Student: The target is a lipoprotein from Flavobacteriaceae. Its site combines greasy helices, strands that mix small polar and hydrophobic side chains, and scattered charges. How does one minibinder suit all three?

The target sequence: MKTLGIVLVTFALVSCTGEVKEKLRKVKQNVSNVTTIADRAQEANADFEKLKDAKPLTNEQLKEWLPASLNGWERTSFGVGKTGYMNVASIEGGFTNEIVIKSDTGESETVRQKFSVSLVDGAGPSGSIMVAGLGMAAKMDMEEENENKHTMAITVNGIRAQQTFHKKRNETALQFVYGKRLGVIANGVKMNPEETWAMIEKLDLKKLTDTAE

The starting binder: QSLLEKIEEARKQTTDFTAYMRERNDFFRRNADDDDDDDDADDDDDDILRMARLFFLFLLSIVLQEYIKALAQ

Co-folded model of the target and the binder:
């Protein structure tokens, strides 16, 4: 076990070392680059320290916050509870809508949209580090686009998020931290980014952070 | 050896983060009528692994900063 653990750690370091070593070499070549990476990590860590001792939201508080319908869409899936991997308070919900589209020939096609959200409370040792890490990812100011998808950091209504749009399947993924406390991962099937953010606004995340102490 | 122990903890936390992200992606797919698009699942997993690498770099940055501060004492 110890030998296997050492080999796995060594292998993981070798696998990631190329990227880390290259980034560290570039930082050593430019003093401002060193301070930028360190500043992003330190900013994320400061949020972690505030949350580490906070009292987590209860399952009842999370359940009371999650609506049974959102923007007229019916909630069709629901889950609340701690994740077994990180022991953090979490809630998730899925909301569906159907649109019937008719062609010029009169044929009908049903398009099923789904908005899904997964939320974790950053209170406690495990939740705080997850939320800090999600917050850092959104701060890295990255953008990547190819013919299949467009991933970017974006700010919408004061929320800094990582946004991915899957062009061929018309699907949006959002990852962000709300109120320096809530880790939010959302997905909009058959929804563009504008439609997905509109659903985020209806979730009333402020109500949930106001409930948290 | 304190540095090596902190790095091993960061790797474990990254493994836990990756497992959480995969569980959430499974939730997002659970009530789709079994679309079974393997290309979409692979694309989602690539996104998760990219996030896991960023998460690991974040943790390593914190560990190294603490280590450098300790050496400056």
């Amino acid at each position: 076990m110890k030998t296997l653990g050492i080999v796995l750690v060594t292998f993981a370091l070798v696998s990631c070392t190329g990227e880390v070593k290259e980034k560290l070499r570039k930082v050593k070549q430019n003093v401002s680059n060193v301070t930028t990476i360190a500043d992003r990590a330190q900013e994320a860590n400061a949020d972690f320290e505030k949350l580490k001792d906070a009292k987590p939201l209860t399952n009842e508080q999370l359940k009371e916050w999650l609506p049974a319908s959102l923007n007229g869409w019916e909630r069709t899936s629901f889950g609340v509870g701690k994740t077994g991997y990180m022991n953090v308070a979490s809630i998730e919900g899925g909301f569906t809508n159907e649109i019937v589209i008719k062609s010029d020939t009169g044929e009908s096609e049903t398009v099923r949209q789904k908005f899904s959200v997964s939320l974790v409370d950053g209170a406690g040792p495990s939740g705080s580090i997850m939320v800090a890490g999600l917050g850092m990812a959104a701060k890295m100011d990255m953008e990547e686009e190819n013919e299949n998808k467009h991933t970017m950091a974006i700010t919408v209504n004061g929320i800094r998020a990582q946004q991915t749009f899957h062009k061929k399947r018309n699907e949006t993924a959002l990852q962000f931290v709300y109120g320096k406390r809530l880790g939010v991962i959302a997905n909009g099937v058959k929804m563009n980014p504008e439609e997905t953010w509109a659903m985020i606004e209806k979730l009333d995340l402020k109500k949930l952070t106001d409930t948290a102490e | 050896q304190s540095l090596l122990e902190k790095i091993e903890e960061a790797r474990k936390q990254t493994t836990d983060f990756t497992a959480y992200m995969r569980e959430r992606n499974d939730f997002f797919r659970r009530n789709a009528d079994d679309d079974d698009d393997d290309d979409d699942a692979d694309d989602d997993d690539d996104d998760i692994l990219r996030m896991a690498r960023l998460f690991f770099l974040f943790l390593l940055s914190i560990v190294l900063q603490e280590y450098i501060k300790a050496l400056a004492q």

Tutor: The binder begins with two helices. The first lies across the target's strands around S116 and I185 and reaches its helical M130. The second meets the target's helices around G133 and A41, with aspartates near target K149 and R169. Every structure and binding outcome here is computed, not measured.

Student: What does the mutation D44S do in the binder's second helix?

Tutor: The prediction is about level, so the starting design stays. Binder D44 forms a salt bridge with target R169, whereas serine finds no lasting partner. The pose shifts and binder D43 loses its hydrogen bond to target H166, yet these interactions appear dispensable.

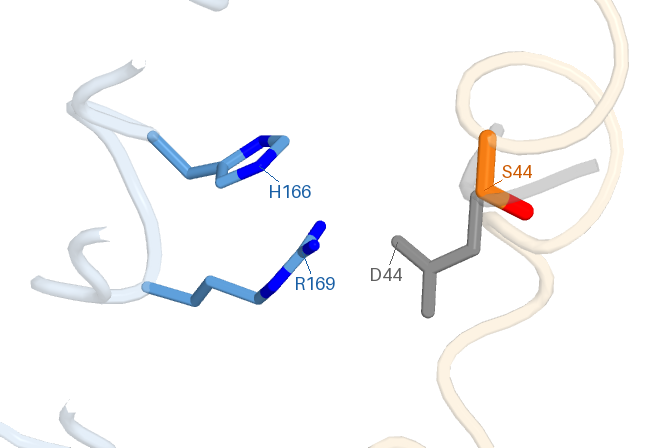
D44S beside target H166 and R169, with the old side chain gray, the new one orange and target residues blue. The close-ups each come from a single predicted structure, whose polar contacts are dashed; a bond that most other predictions lack is treated as absent in the text.

Student: And F28H, in the first helix?

Tutor: It comes out ahead in the prediction and becomes the best design so far. Phenylalanine rests against target S116, S118, I185 and N187. Histidine keeps a flat ring there, touches target V117 and A186 too, and hydrogen-bonds to both serines and the I185 backbone. The pose also shifts, but the likely advantage is that histidine satisfies polar groups that phenylalanine only covers.

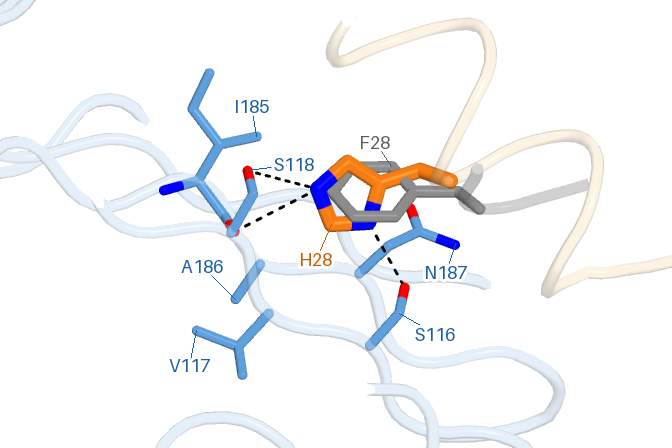
F28H among target S116, V117, S118, I185, A186 and N187.

Student: What about Y20R together with L54Y?

Tutor: That is a large predicted loss, and neither mutation is kept. Binder Y20 had lain against target V120, M130 and I185, and binder L54 against target M136. The variant cannot be placed reliably, so its contacts are unknown. A charge in a greasy patch or crowding by the new tyrosine could be responsible.

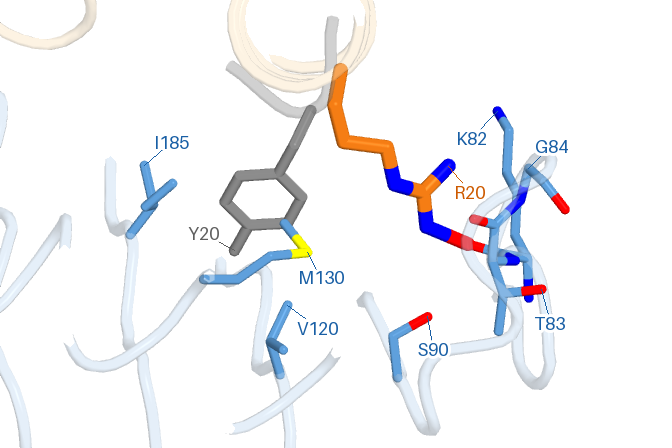
Y20R with nearby target residues including V120, M130 and I185.

Student: How do L4E and I68R fare?

Tutor: The pair is predicted to strengthen binding, and both are carried forward. Neither position holds a stable contact with the target before or after, so the contacts don't explain the gain. Charged side chains generally suit exposed surfaces better than greasy ones, but here that is only a guess.

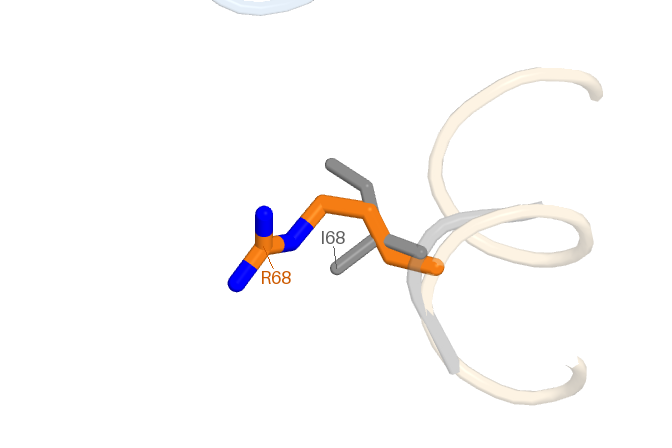
I68R, with the old binder laid onto the new pose and no target residue near enough to draw.

Student: What happens with Y20W?

Tutor: It comes out behind in the prediction, so tyrosine stays. Tryptophan retains target V120, M130 and I185 and adds L134, but the backbone hydrogen bond to target Y85 disappears. Binder M21 also loses target L134, and binder F55 loses target A132 and M136. Despite some new contacts elsewhere, the larger ring may disturb the surrounding fit.

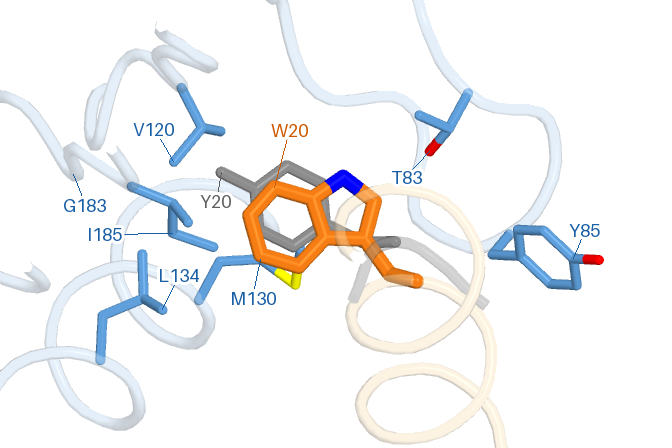
Y20W near target Y85, V120, M130, L134 and I185.

Student: And F17M with F27I?

Tutor: This variant falls far behind in the prediction and is dropped. Binder F27 covers target E92, G93 and S116, while isoleucine only grazes E92. At binder position 17, methionine keeps target M130 but trades G133 for L134, and the pose shifts. Broad rings may cover the flat surfaces around glycines better, though the two mutations' effects can't be separated.

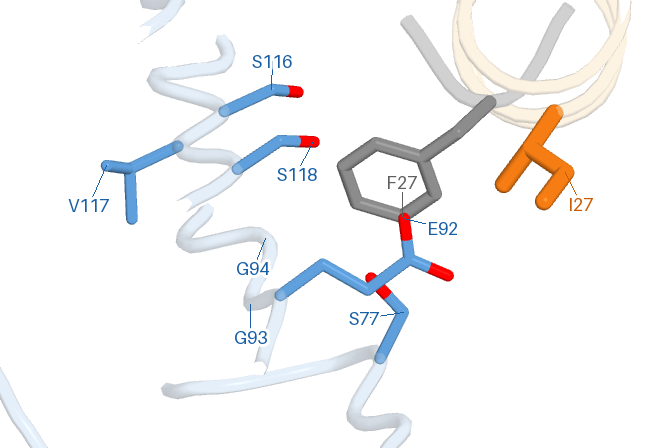
F27I facing target residues including E92, G93 and S116.

Student: What do D47N and F55L do together?

Tutor: They bring a predicted gain, giving a new best design so far. Binder position 47 exchanges a salt bridge with target K149 for a hydrogen bond to target Q162. Leucine at 55 keeps target A132 and G133 while releasing I129 and M136. The pose shifts, and binder F58 gains target N45, F48 and A132. Perhaps the smaller side chain lets the helix settle better, but either mutation could contribute.

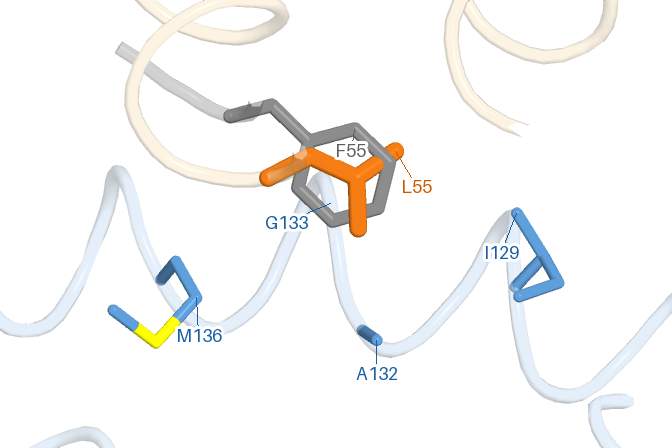
F55L against target I129, A132, G133 and M136.

Student: What about L57T?

Tutor: The prediction hardly moves, and leucine is retained. Binder L57 touches target T10, and threonine gives that up, suggesting the contact contributes little.

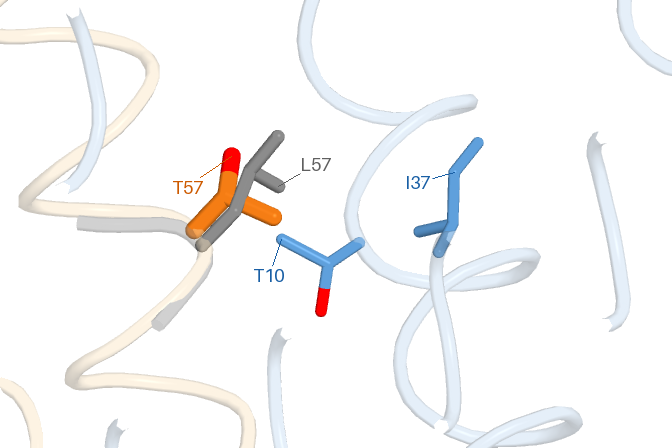
L57T near target T10 and I37.

Student: How does D33Y with L55F compare?

Tutor: It is predicted to weaken binding and is set aside. In the binder's loop, D33 loses its salt bridge to target K114, and tyrosine hydrogen-bonds to target E171 instead. Phenylalanine at 55 regains target I129, but binder L59 loses that same residue and binder L54 loses target M136. That fits a preference for leucine, although the lost salt bridge could also explain it.

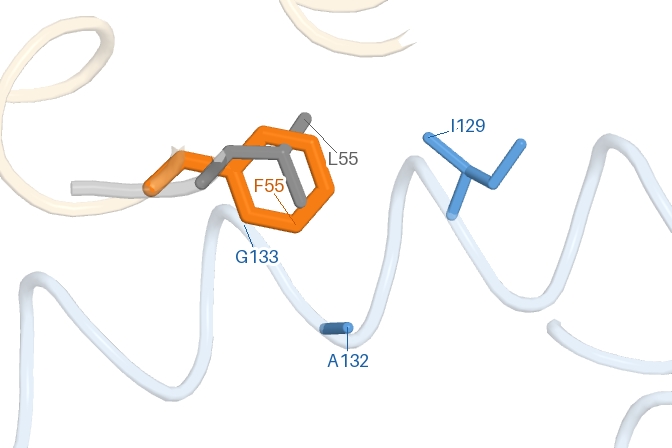
L55F beside target I129, A132 and G133.

Student: And L55I with R68W?

Tutor: The result is a predicted loss, so L55 and R68 remain. Isoleucine keeps target A132 and G133 and adds M136, while binder F58 loses target A132. Position 68 stays clear of the target either way. Isoleucine's branching near the backbone may suit this helix less well, or an exposed tryptophan may be unfavorable.

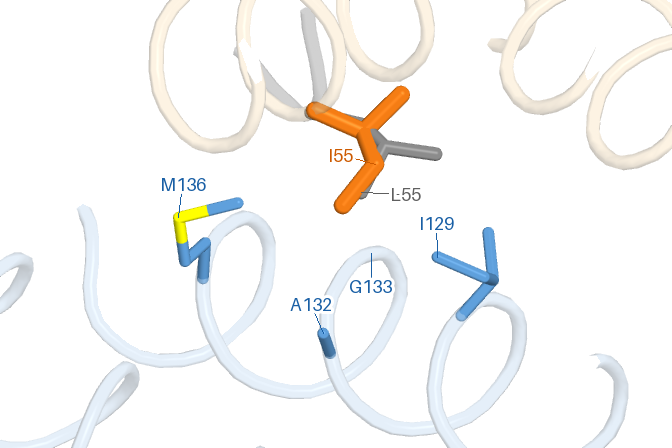
L55I with target I129, A132, G133 and M136.

Student: What comes of E9I and D34L?

Tutor: There is no appreciable predicted change, and neither is adopted. Binder position 9 makes no lasting target contact in either form. Nor does D34, and its leucine replacement merely brushes target R169 and E171, charged residues that offer a greasy side chain little.

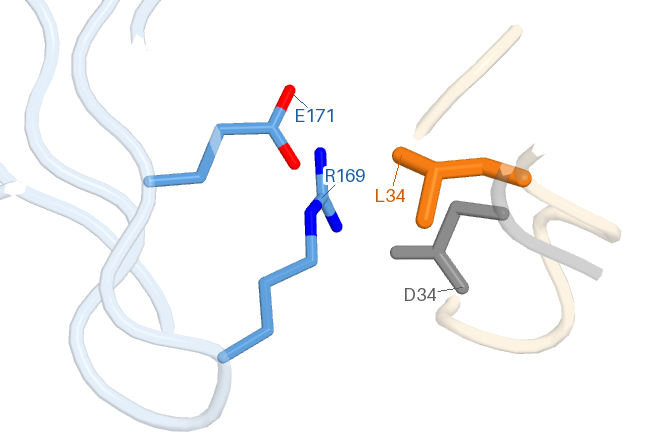
D34L near target R169 and E171.

Student: What about R50E with F56M?

Tutor: This variant roughly ties with the best design so far in the prediction and doesn't replace it. Binder R50 only skims target M142 and E144, and glutamate loses even that. Neither residue at 56 engages the target consistently. Such marginal positions plausibly tolerate even a charge reversal.

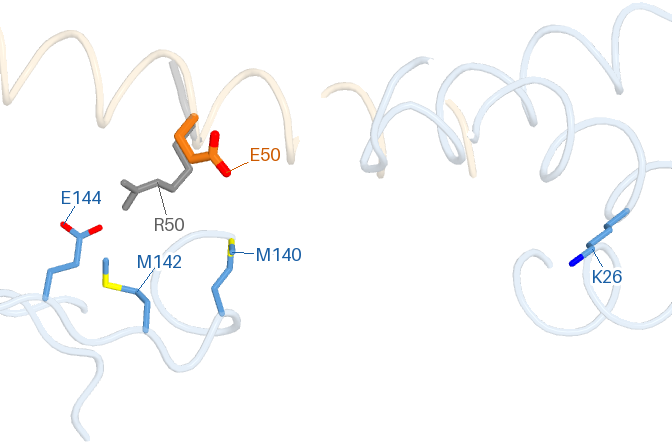
R50E with target K26, M140, M142 and E144.

Student: And L57T combined with L64V?

Tutor: Predicted binding is essentially unchanged, so both leucines stay. Threonine again lets go of target T10, and binder position 64 has no stable partner before or after. Binder E66 is no longer close to the like-charged target E49, but no net benefit follows.

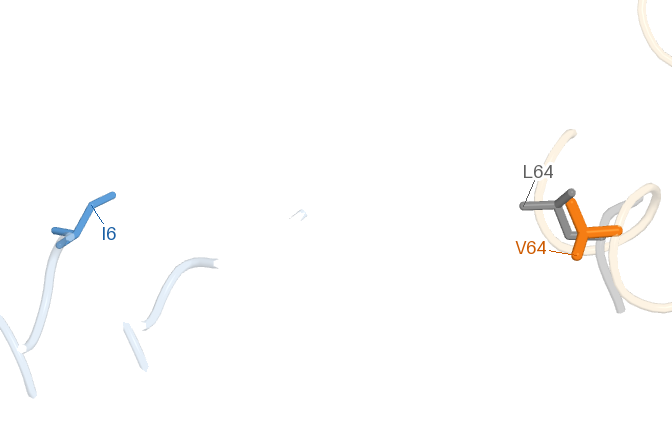
L64V near target I6.

Student: How do N31P and L54I fare?

Tutor: They come out about even in the prediction and aren't kept. Binder N31 hydrogen-bonds to target S77, makes a backbone hydrogen bond with target K114 and touches target S116. Proline loses all of this, and the salt bridge from binder D33 goes too. Isoleucine at 54 keeps target M136 and swaps A137 for M140. New contacts from binder D40 to target R169 and binder L57 to target I37 may compensate, but the contacts don't clearly explain the tie.

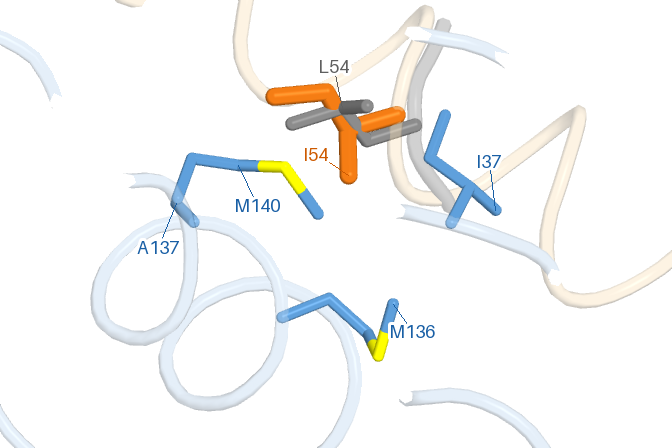
L54I among target I37, M136, A137 and M140.

Student: What do E23D and R24N do?

Tutor: They leave the prediction much as it was, and the design is unchanged. Binder position 23 moves from glancing contact with target T83 and M86 to glancing contact with target Y85. Position 24 keeps target I185 and replaces its salt bridge to target E92 with a hydrogen bond to target S118. One polar interaction may stand in for the other.

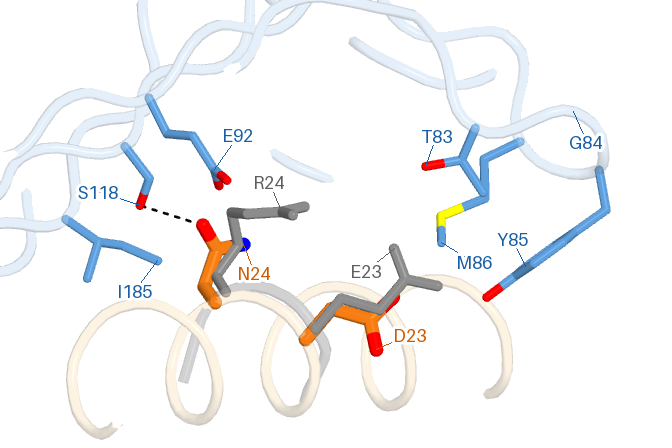
R24N and E23D with target residues including T83, Y85, M86, E92, S118 and I185.

Student: And H28Q with L55I?

Tutor: Together they are predicted to weaken binding greatly, and both are discarded. Glutamine makes only faint contact with target S116, S118, I185 and N187, without histidine's hydrogen bonds. Isoleucine at 55 holds only target G133, and binder F17, M21 and R24 lose packing too. L55I also appeared in a milder loss, so the missing histidine ring is a reasonable suspect, though H28Q is not tested alone.

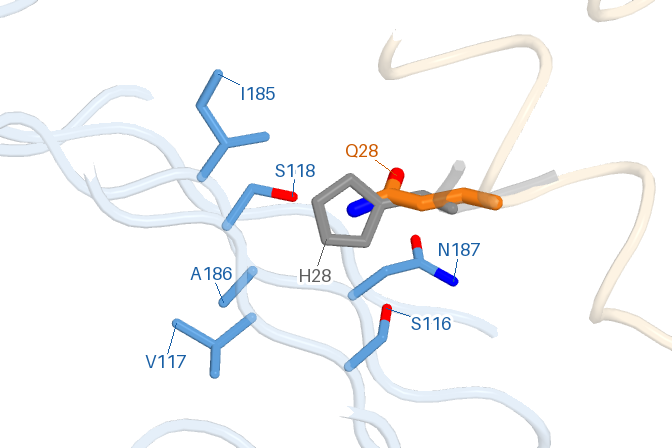
H28Q among target S116, V117, S118, I185, A186 and N187.

Student: What about S61I?

Tutor: It is about neutral in the prediction, so serine stays. Binder S61 just reaches target A41, and isoleucine sits against it more fully. Extra hydrophobic contact there apparently adds little.

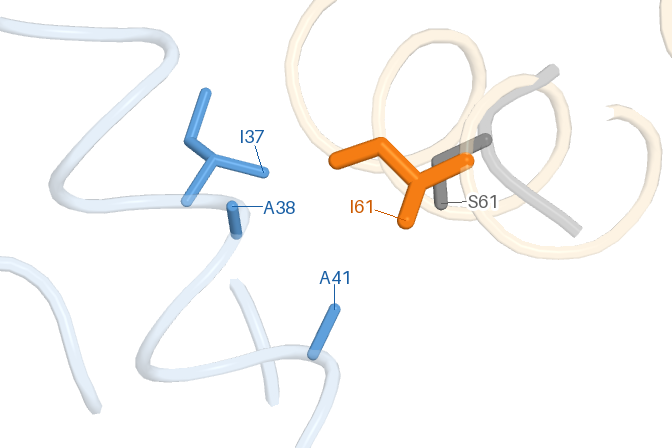
S61I beside target I37, A38 and A41.

Student: Which design is best overall?

Tutor: The one carrying L4E, F28H, D47N, F55L and I68R. It comes out far ahead of the start in the prediction, with a confidently modelled interface.

Its sequence: QSLEEKIEEARKQTTDFTAYMRERNDFHRRNADDDDDDDDADDDDDNILRMARLLFLFLLSIVLQEYRKALAQ

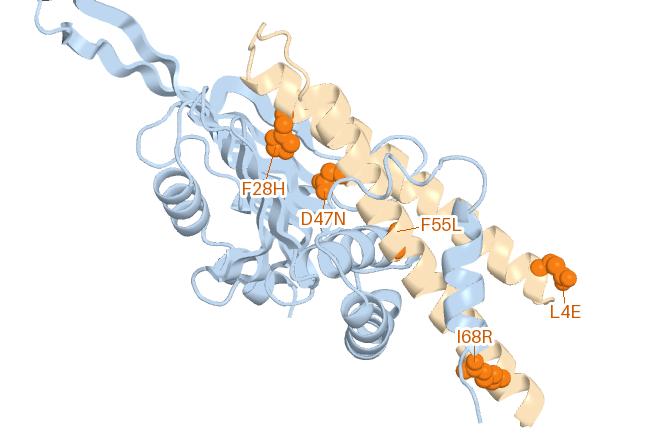
The whole final complex, with the target pale blue, the binder pale orange and side chains that differ from the start as orange spheres.

Student: So what does this target want from a binder?

Tutor: The predictions most clearly favor histidine at binder position 28, a compact polar ring that hydrogen-bonds to target S116, S118 and the I185 backbone. They favor tyrosine over tryptophan at 20, against target V120 and M130. Paired mutations also support keeping F17 and F27 over target G133 and G93.

On the second helix, the favored combination is N47, bonding to target Q162, with L55 against target A132 and G133. Hydrophobic M51, L54, F58, L59 and I62 complete that face of the binder. Away from the interface, charged E4 and R68 are favored as a pair.

The predictions argue against combinations that put arginine at 20, glutamine at 28, or isoleucine or phenylalanine at 55, or that remove the rings at both 17 and 27, though blame within each pair is uncertain. They are largely indifferent to the salt bridges from binder positions 24 and 44 and to extra packing at 61. They favor side chains matched in size and polarity to the central patches.